Mutating a minibinder against an Enterobacterales lipoprotein

The target is an outer membrane or secreted lipoprotein from Enterobacterales.

Target sequence: MKTLPLALFIIPFLAGCGANNTPPQTPVPGEKTSAKLRTLETGATAIQSRPPVEAISTYLDGFHFYSGDKNGQMEAHHYVTILNEDVMQAVIYDGNTKNARLMGVEYIISERLFKTLPPEEKKLWHSHQYEVKSGSLVAPGLPQVADKALMSKIINTYGKNLAHLAYRPG

Starting binder sequence: MSRRRIGEARVLEIEPLKDEYGLQFFRVKYKLIPRPDDDNPDADKEKETDYNDGGLSSEEEIMKLKKIKVFVD

Predicted starting complex, target first:
């Protein structure tokens, strides 16, 4: 007599719909982390500090294309450190979860600094004006006042993307 | 409580443009593609967005786009 119902489907709150999280687009190849490596990771986490990563304070979301991929855009998650009034830097991931893959980095400068660049260097940069005005670069989860203040700062900046990696299947 | 959703849009027109510093951007006209279970009153309206991909794609690649992703609501 089978008495155990489908207790494993007792988790009907699979209502992840509407969640802000974007998982990585492509699975990471490789084997599951060993118990030894997890123990080392736990120990390192407890002992070491990570100041440059800890300085990341700001999240911006936009769209990029994978290099050489004609299938369309990907969501580009920028994790930003504000270095001073004129300079910021971002690490870009293909998702906003802990298992997201690093895709690239971006330097961000004020228009004041951009104007000082040689003409050939200026060509390596792009304006944030159009993405902010059109709403294709956003700061998810900020209250309206903070969002507006941040976007007022970003709209006048220029970015240079470096080492933007297209993930290849393994 | 801002939330973002990602919609898909059919590209109608792409105009390559340059700003005052000679940097390229694109003006994209589009219509949202309706979701099967979503009653979007803007689905048939022509919309416009200014776009660049951070210098990652050539003009030739951008001008071939038939669909784009946009943030909605």
């Amino acid at each position: 007599m089978k008495t155990l119902p489908l207790a494993l489907f007792i988790i009907p709150f699979l209502a992840g719909c509407g969640a802000n999280n974007t998982p990585p687009q492509t699975p990471v190849p490789g084997e599951k982390t060993s118990a030894k490596l997890r123990t080392l990771e736990t120990g390192a986490t407890a002992i070491q500090s990570r100041p440059p990563v800890e300085a990341i304070s700001t999240y911006l979301d936009g769209f990029h294309f994978y290099s050489g991929d004609k299938n369309g855009q990907m969501e580009a998650h920028h994790y930003v450190t504000i270095l001073n009034e004129d300079v910021m830097q971002a690490v870009i991931y293909d998702g906003n979860t802990k298992n997201a893959r690093l895709m690239g980095v971006e330097y961000i400068i004020s228009e004041r600094l951009f104007k000082t660049l040689p003409p050939e260097e200026k060509k390596l940069w792009h304006s944030h004006q159009y993405e902010v005005k059109s709403g294709s670069l956003v700061a998810p989860g900020l209250p309206q006042v903070a969002d507006k203040a941040l976007m007022s700062k970003i709209i006048n900046t220029y970015g240079k993307n470096l080492a933007h990696l297209a993930y290849r299947p393994g | 409580m801002s939330r973002r959703r990602i919609g898909e849009a059919r590209v109608l027109e792409i105009e390559p443009l340059k700003d005052e510093y000679g940097l390229q951007f694109f003006r994209v006209k589009y219509k949202l593609i309706p979701r099967p279970d979503d009653d979007n009153p803007d689905a048939d309206k022509e919309k416009e967005t200014d776009y660049n991909d951070g210098g990652l794609s050539s003009e030739e690649e951008i001008m071939k786009l038939k669909k784009i992703k946009v943030f909605v609501d």

None of these binders has been made or tested; all structures and binding effects are computed.

Ile62Trp+Ile68Glu, within the binder's binding region, is predicted to strongly disfavor binding. Originally, helix residue Ile62 rests against target Phe65, while Ile68 grazes target Gln73. The mutant cannot be placed reliably on the target, so whether the bulky tryptophan or the new charge is responsible remains open.

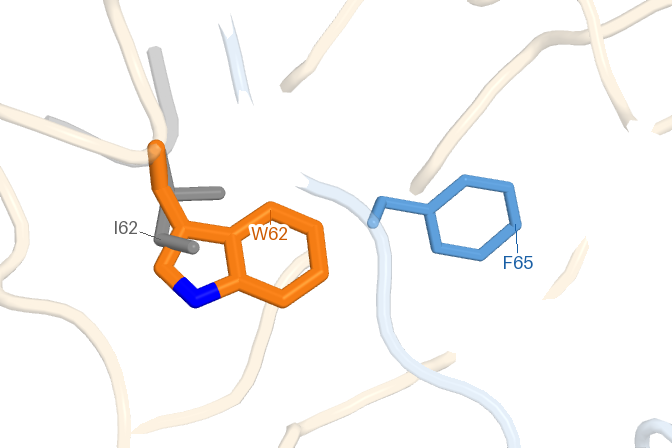
Ile62Trp beside target Phe65, with the old side chain in gray, the new one in orange and the target in blue. Dashes in these pictures mark polar contacts in a single prediction; the text goes by what most predictions agree on, which may be fewer bonds.

Predicted affinity following Leu56Met+Phe71Leu turns out lower. Met56 keeps the leucine's contacts with target His64 and His164. The binder's Phe71 lies across target Asp61, Gly62, Phe63, Ser136 and Val138, but as the pose shifts, Leu71 trades these for Gly135 and a backbone hydrogen bond with Ser134. A flat ring probably covers this patch better than a branched chain.

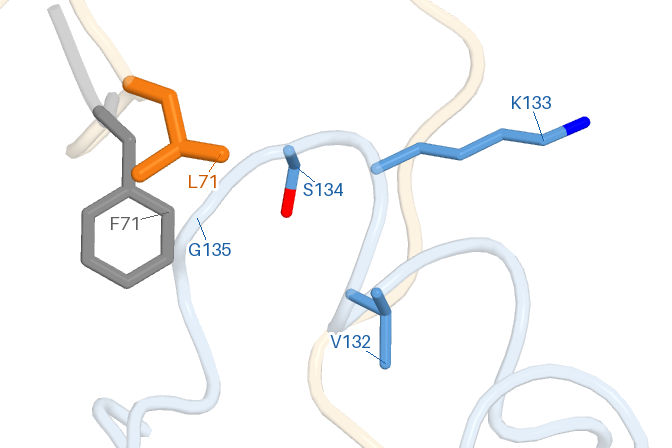
Phe71Leu near target Ser134 and Gly135, with the old binder laid onto the new pose.

When Phe25Leu+Leu56Lys is applied, binding is expected to weaken. Leu25 still meets target Tyr130, as the phenylalanine does. Lys56, however, leaves target His64 and His164 for Asn161, suggesting that a charged chain is a poor substitute for leucine against those rings. The starting design remains the running best.

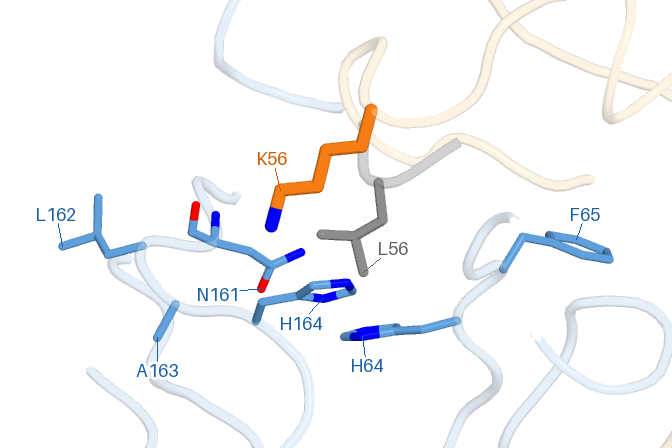
Leu56Lys with target His64, Asn161 and His164.

The computed effect of Lys69Gln+Val70Ile on binding, judged against the running best, is about neutral. Gln69 loses the lysine's side-chain hydrogen bond to the backbone of target Gln73, but keeps its own backbone bond to that residue and its packing on Phe63 and Gln73. Binder position 70 only brushes target Phe63 either way. The lysine's charge thus seems dispensable, and neither mutation is kept.

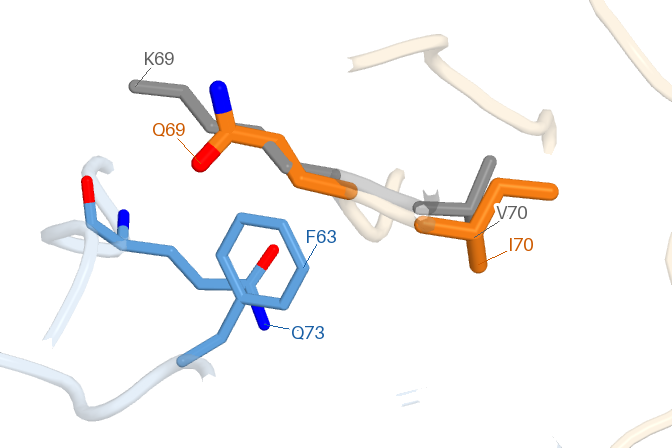
Lys69Gln+Val70Ile with target Phe63 and Gln73.

Against the target, Arg4Lys+Gly54Gln makes for a far better predicted binder. Lys4 gives up the arginine's salt bridges to target Asp61 and Glu75 and its hydrogen bonds to Asn20 and Tyr59, resting on Val138 instead. Gln54 retains the glycine's backbone bond to target Asn161 and adds a side chain that packs on His64 and His126 and hydrogen-bonds to Glu131 and the backbone of Phe63 and Phe65.

An amide both donates and accepts hydrogen bonds, which suits such a polar site. Gln54 is therefore the likelier source of the gain, although the mutations are not tried separately. Both are carried forward in the new running best.

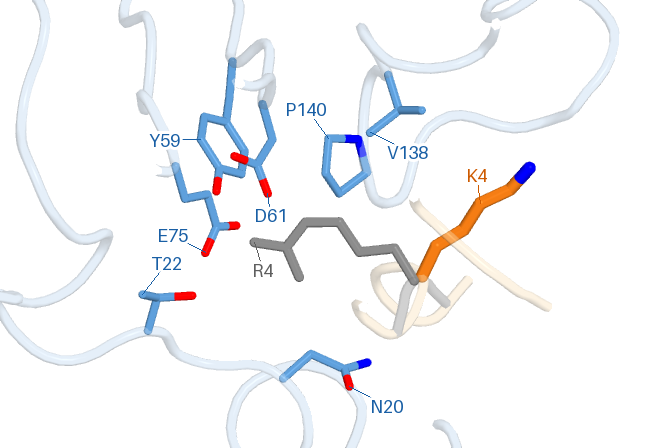
Arg4Lys with target Asn20, Tyr59, Asp61, Glu75, Val138 and Pro140.

Computationally, the binder carrying Arg3Lys+Ile68Glu binds very unfavorably compared with the running best. In that reference, the binder's Arg3 now supplies the salt bridges to target Asp61 and Glu75 and also contacts Asn20 and Pro140. Lys3 makes no lasting contact, and Glu68 is marginal to the interface. Losing the arginine may matter, but Ile68Glu also appears in the first design and could contribute to both setbacks.

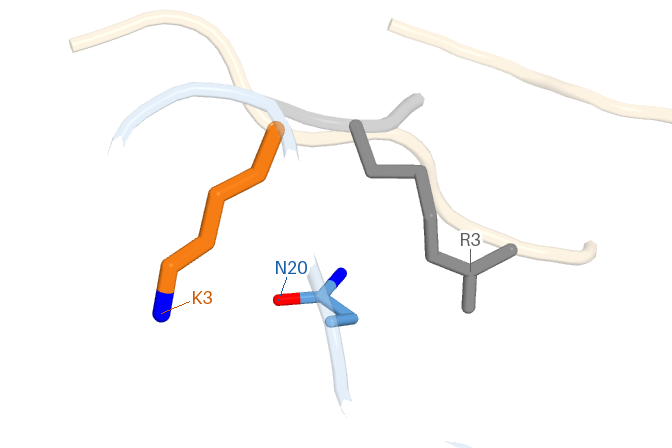
Arg3Lys near target Asn20, with the old binder laid onto the new pose.

Leu65Asn+Lys69Thr, in the binding region, is modelled as strongly disfavoring binding. The binder's Leu65 leans on target Phe65, whereas the polar Asn65 only skims target Lys70 and Asn71. Thr69 keeps target Phe63 and the backbone bond to Gln73 but loses its other Gln73 contacts. Since glutamine appears tolerated at 69, the lost hydrophobic cover on target Phe65 is a plausible cause, though threonine's shortness could also count.

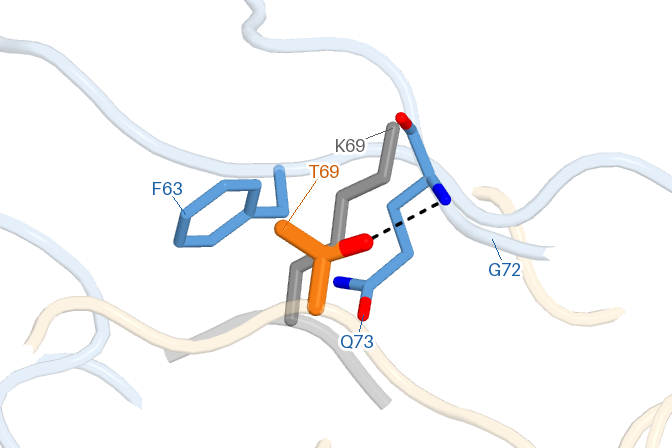
Lys69Thr with target Phe63, Gly72 and Gln73.

Modelled affinity following Asn52Leu+Ser57Thr comes out lower. The binder's Asn52 hydrogen-bonds to the backbone of target Ser127 and packs on Tyr130, while Leu52 meets His126 and Glu131 instead. Position 57 moves from target Phe65 to Ser67. The pose also shifts, and the binder's Gln54 loses its bond to the backbone of target Phe63, so the cost may come from disturbing this neighbor.

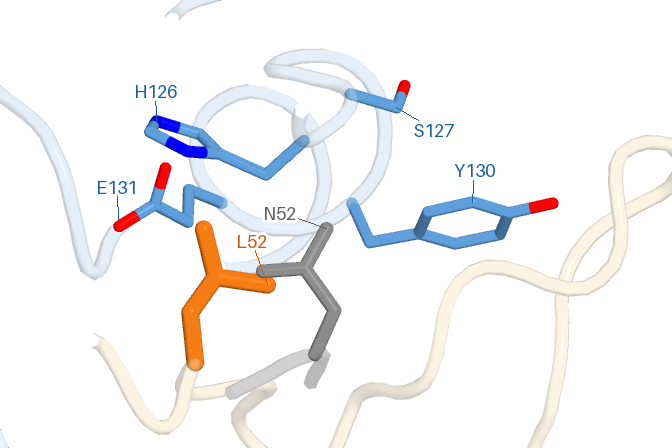
Asn52Leu with target His126, Ser127, Tyr130 and Glu131.

When Asp50Asn+Leu56Met is applied, binding should persist about unchanged, according to the prediction. Asn50 keeps the aspartate's packing on target Tyr130 and adds hydrogen bonds with Tyr130, Ser134 and Ser136. Met56 preserves the leucine's contacts with target His64, Tyr66, Ser67 and Asn161, but not His164. With other contacts coming and going, the extra bonds bring no net benefit, and the running best stands.

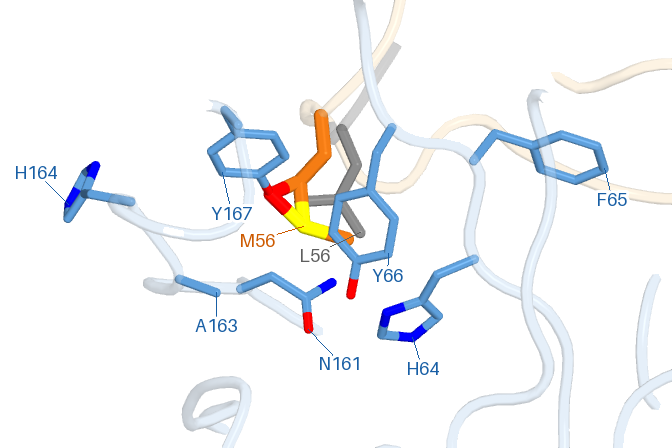
Leu56Met with target His64, Tyr66, Asn161 and His164.

The predicted effect of Tyr21Phe+Ser57Ile, judged against the running best, is a reduction in binding. Without the hydroxyl, the binder's ring at 21 stays on target Phe114 and Lys115 but leaves Lys122. Ile57 extends from target Phe65 to Tyr66 and Ser67, while the binder's Ile62 loses Phe65. The branched side chain may crowd this corner, although the missing hydroxyl could equally be responsible.

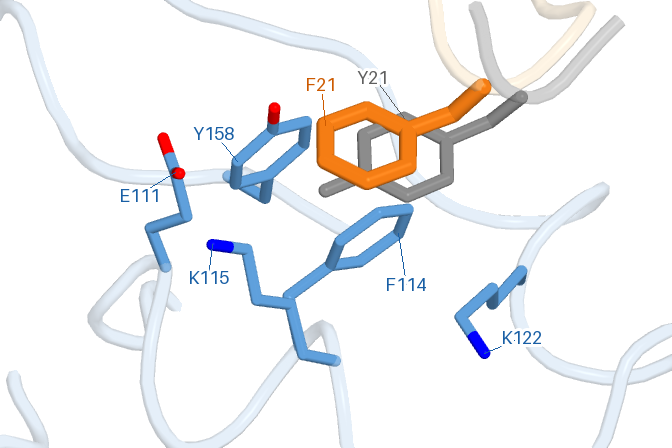
Tyr21Phe with target Glu111, Phe114, Lys115 and Lys122.

Against the target, Asn52Lys+Val70Ile is expected to make a worse binder. Lys52 packs on target His126 and Tyr130 but lacks the asparagine's bond to the Ser127 backbone. Ile70 again hardly reaches target Phe63. Because Val70Ile is also part of a neutral design, suspicion falls on the lysine, which, like leucine, may be too large for this position.

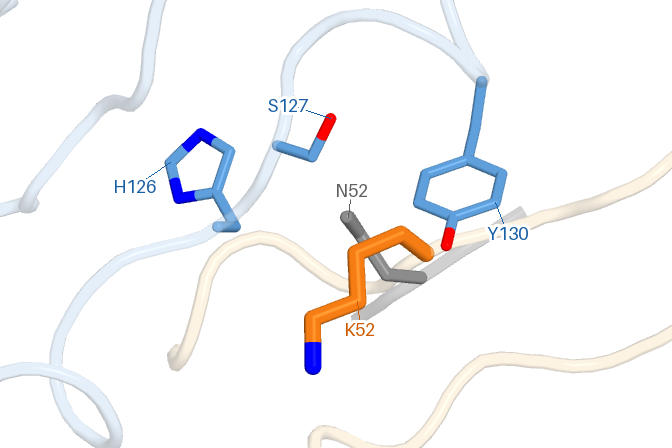
Asn52Lys with target His126, Ser127 and Tyr130.

In the computation, the binder carrying Leu23Thr+Lys69Arg binds comparably to the running best. Its Leu23 has only glancing contacts here, whereas Thr23 hydrogen-bonds to the backbone of target Trp125 and packs on His126. Arg69 keeps target Phe63 and the backbone bond to Gln73, dropping the other Gln73 contacts. Gains and losses may cancel, and neither mutation is adopted.

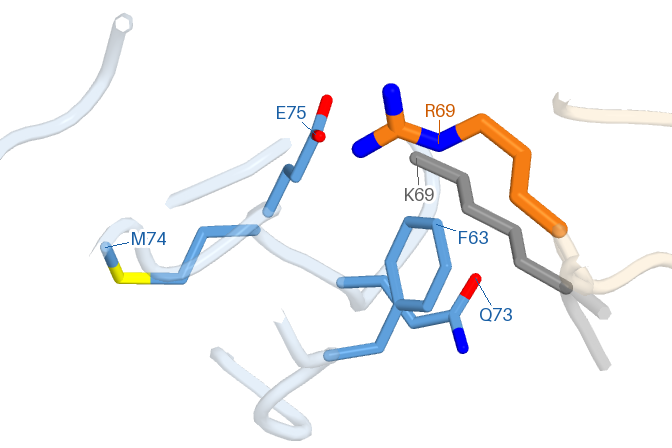
Lys69Arg with target Phe63, Gln73 and Glu75.

Met1Lys+Leu56Val is predicted to weigh heavily against binding. The binder's first residue is peripheral in either form. Leu56, by contrast, packs on target His64, Tyr66, Asn161 and His164 and shares a backbone hydrogen bond with Ser67. Val56 loses all of these and touches only target Phe65. Valine is hydrophobic too, so its shorter reach and its branch next to the backbone are the likely problems.

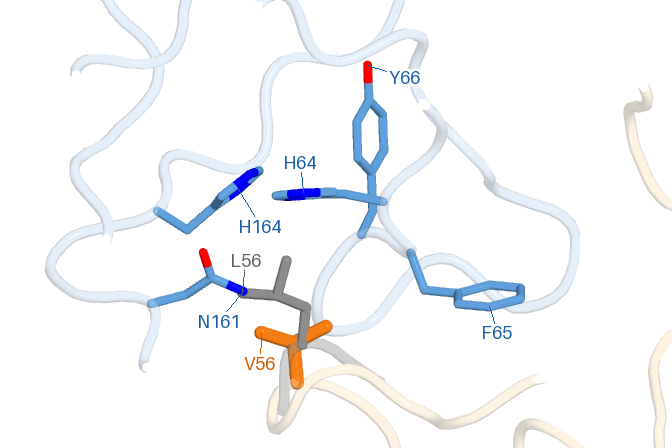
Leu56Val with target His64, Phe65, Tyr66, Asn161 and His164.

Computed affinity following Tyr51Phe+Leu56Trp turns out lower. The binder's ring at 51 stays on target Phe65. Trp56 keeps most of the leucine's partners but exchanges target His64 for Ala163, and the nearby binder residues Gln54 and Ser57 each lose a contact with target Phe65. The large indole may push this loop out of place, though a role for the tyrosine's hydroxyl cannot be excluded.

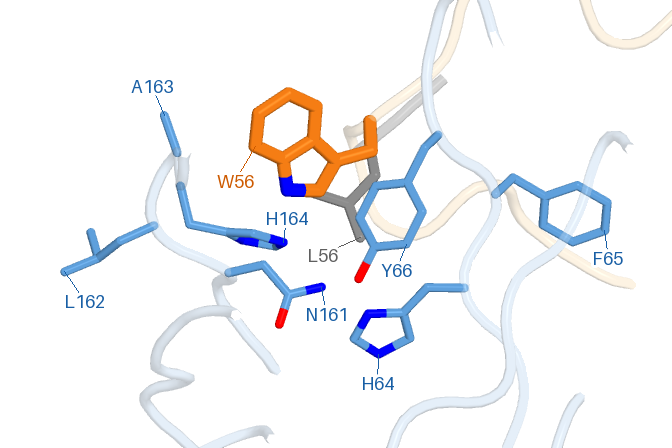
Leu56Trp with target His64, Tyr66, Asn161, Ala163 and His164.

When Asp19Leu+Phe71Asp is applied, predicted binding weakens sharply. The binder's Asp19 only grazes target Tyr130, while Phe71 covers the patch around target Phe63 and Val138. No dependable complex emerges, so the new contacts are unknown. Aspartate at 71 would remove the ring and bring a negative charge near target Asp61, making it the more probable cause.

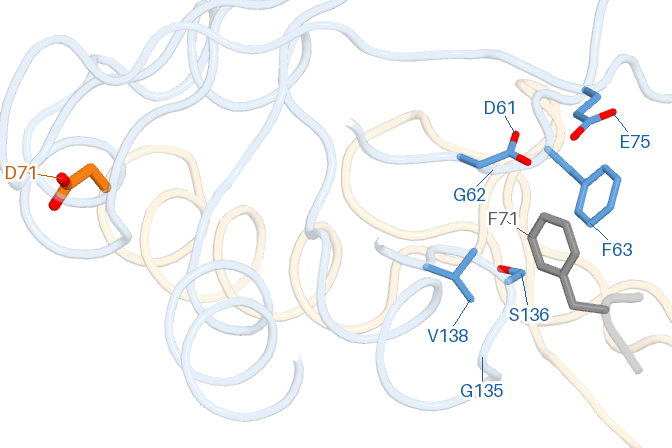
Phe71Asp near target Asp61, Phe63 and Val138, with the variant laid onto the earlier design's pose.

The modelled effect of Asp50Val+Leu56Met on binding is a large reduction from the running best. Met56 makes the same contacts as in the neutral Asp50Asn+Leu56Met design, which differs only at binder position 50, so the comparison singles out valine. Val50 packs on target Tyr130 and Ser134 without the asparagine's hydrogen bonds. Since aspartate and asparagine both serve, the site seems to prefer a small polar residue.

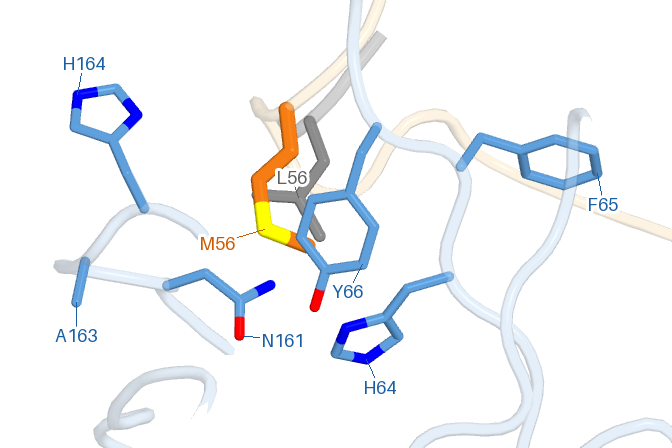
Leu56Met with target His64, Phe65, Tyr66 and Asn161.

Against the target, Asn52Pro+Ser57Ala yields a better predicted binder. Pro52 gives up the asparagine's contacts with target Ser127 and Tyr130 to pack on His126 and Glu131. Ala57 adds target Tyr66 and Ser67 to the serine's contact with Phe65, while the binder's Gln54 loses its bond to target Glu131.

Leu52 and Ile57 reach these same partners in poorer designs, so the contacts alone do not explain the gain. Compact side chains may fit more easily, and proline may stiffen the backbone leading into the loop. Both mutations join the running best, with their separate shares unknown.

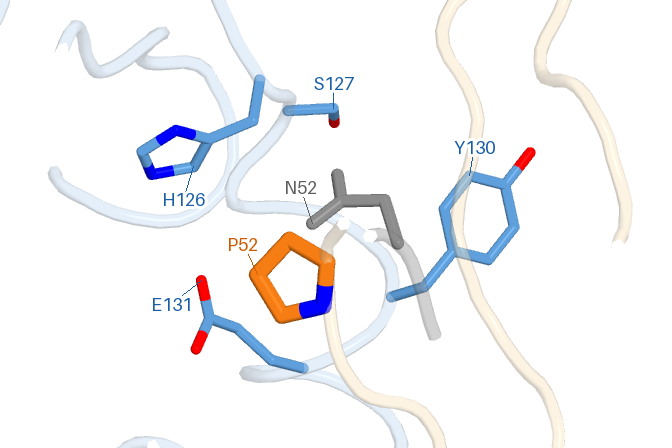
Asn52Pro with target His126, Ser127, Tyr130 and Glu131.

Computationally, the binder carrying Val28Ala+Glu61Thr binds unfavorably compared with the running best. Binder position 28 has no regular target contact in either form, and Thr61 only brushes target Tyr66 and Ser67, whereas Glu61 packs on Ser67. That small loss may be compounded within the binder's own fold, as alanine favors strands less than valine, and threonine favors helices less than glutamate.

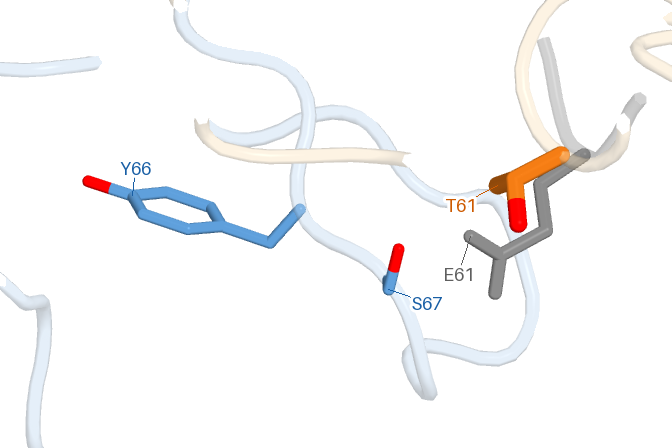
Glu61Thr with target Tyr66 and Ser67.

The best design overall carries Arg4Lys+Asn52Pro+Gly54Gln+Ser57Ala. It is predicted to bind far better than the starting binder, with a confidently modelled interface.

Final binder sequence: MSRKRIGEARVLEIEPLKDEYGLQFFRVKYKLIPRPDDDNPDADKEKETDYPDQGLASEEEIMKLKKIKVFVD

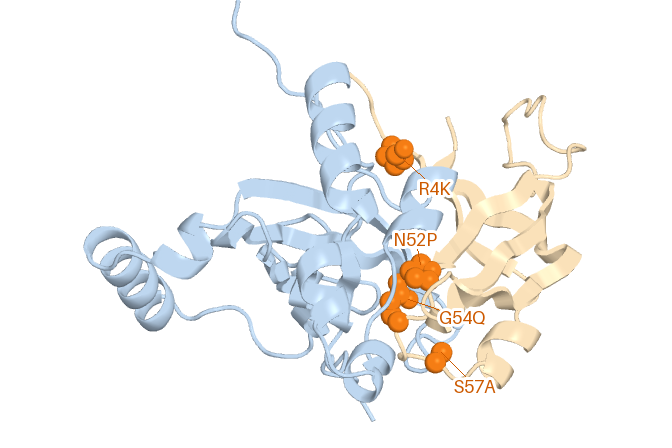
The final complex, with the target in pale blue, the binder in pale orange and the side chains that differ from the start as orange spheres.

For this target, the predictions favor a binder loop that fits closely against target residues Phe63 to Ser67. Gln54 supplies an amide that bonds to the target backbone and lies against target His64 and His126. Position 56 appears to need a medium-sized hydrophobic chain, leucine or methionine, while the flanking positions 52 and 57 do best with compact proline and alanine.

Around that loop, the favored binders keep Phe71 on the target's Phe63 and Val138 patch, and Tyr51, Ile62 and Leu65 around target Phe65. They also retain Tyr21 beside target Phe114 and Lys115, and a small polar residue at 50 beside target Tyr130 and Ser134. Binder positions 23, 69 and 70 look more permissive.

The predictions argue against valine at binder position 50 and, less certainly because mutations come in pairs, against replacing the ring at 71, putting valine, lysine or tryptophan at 56, or enlarging 52 or 57. Designs with asparagine at 65 or glutamate at 68 also fare poorly.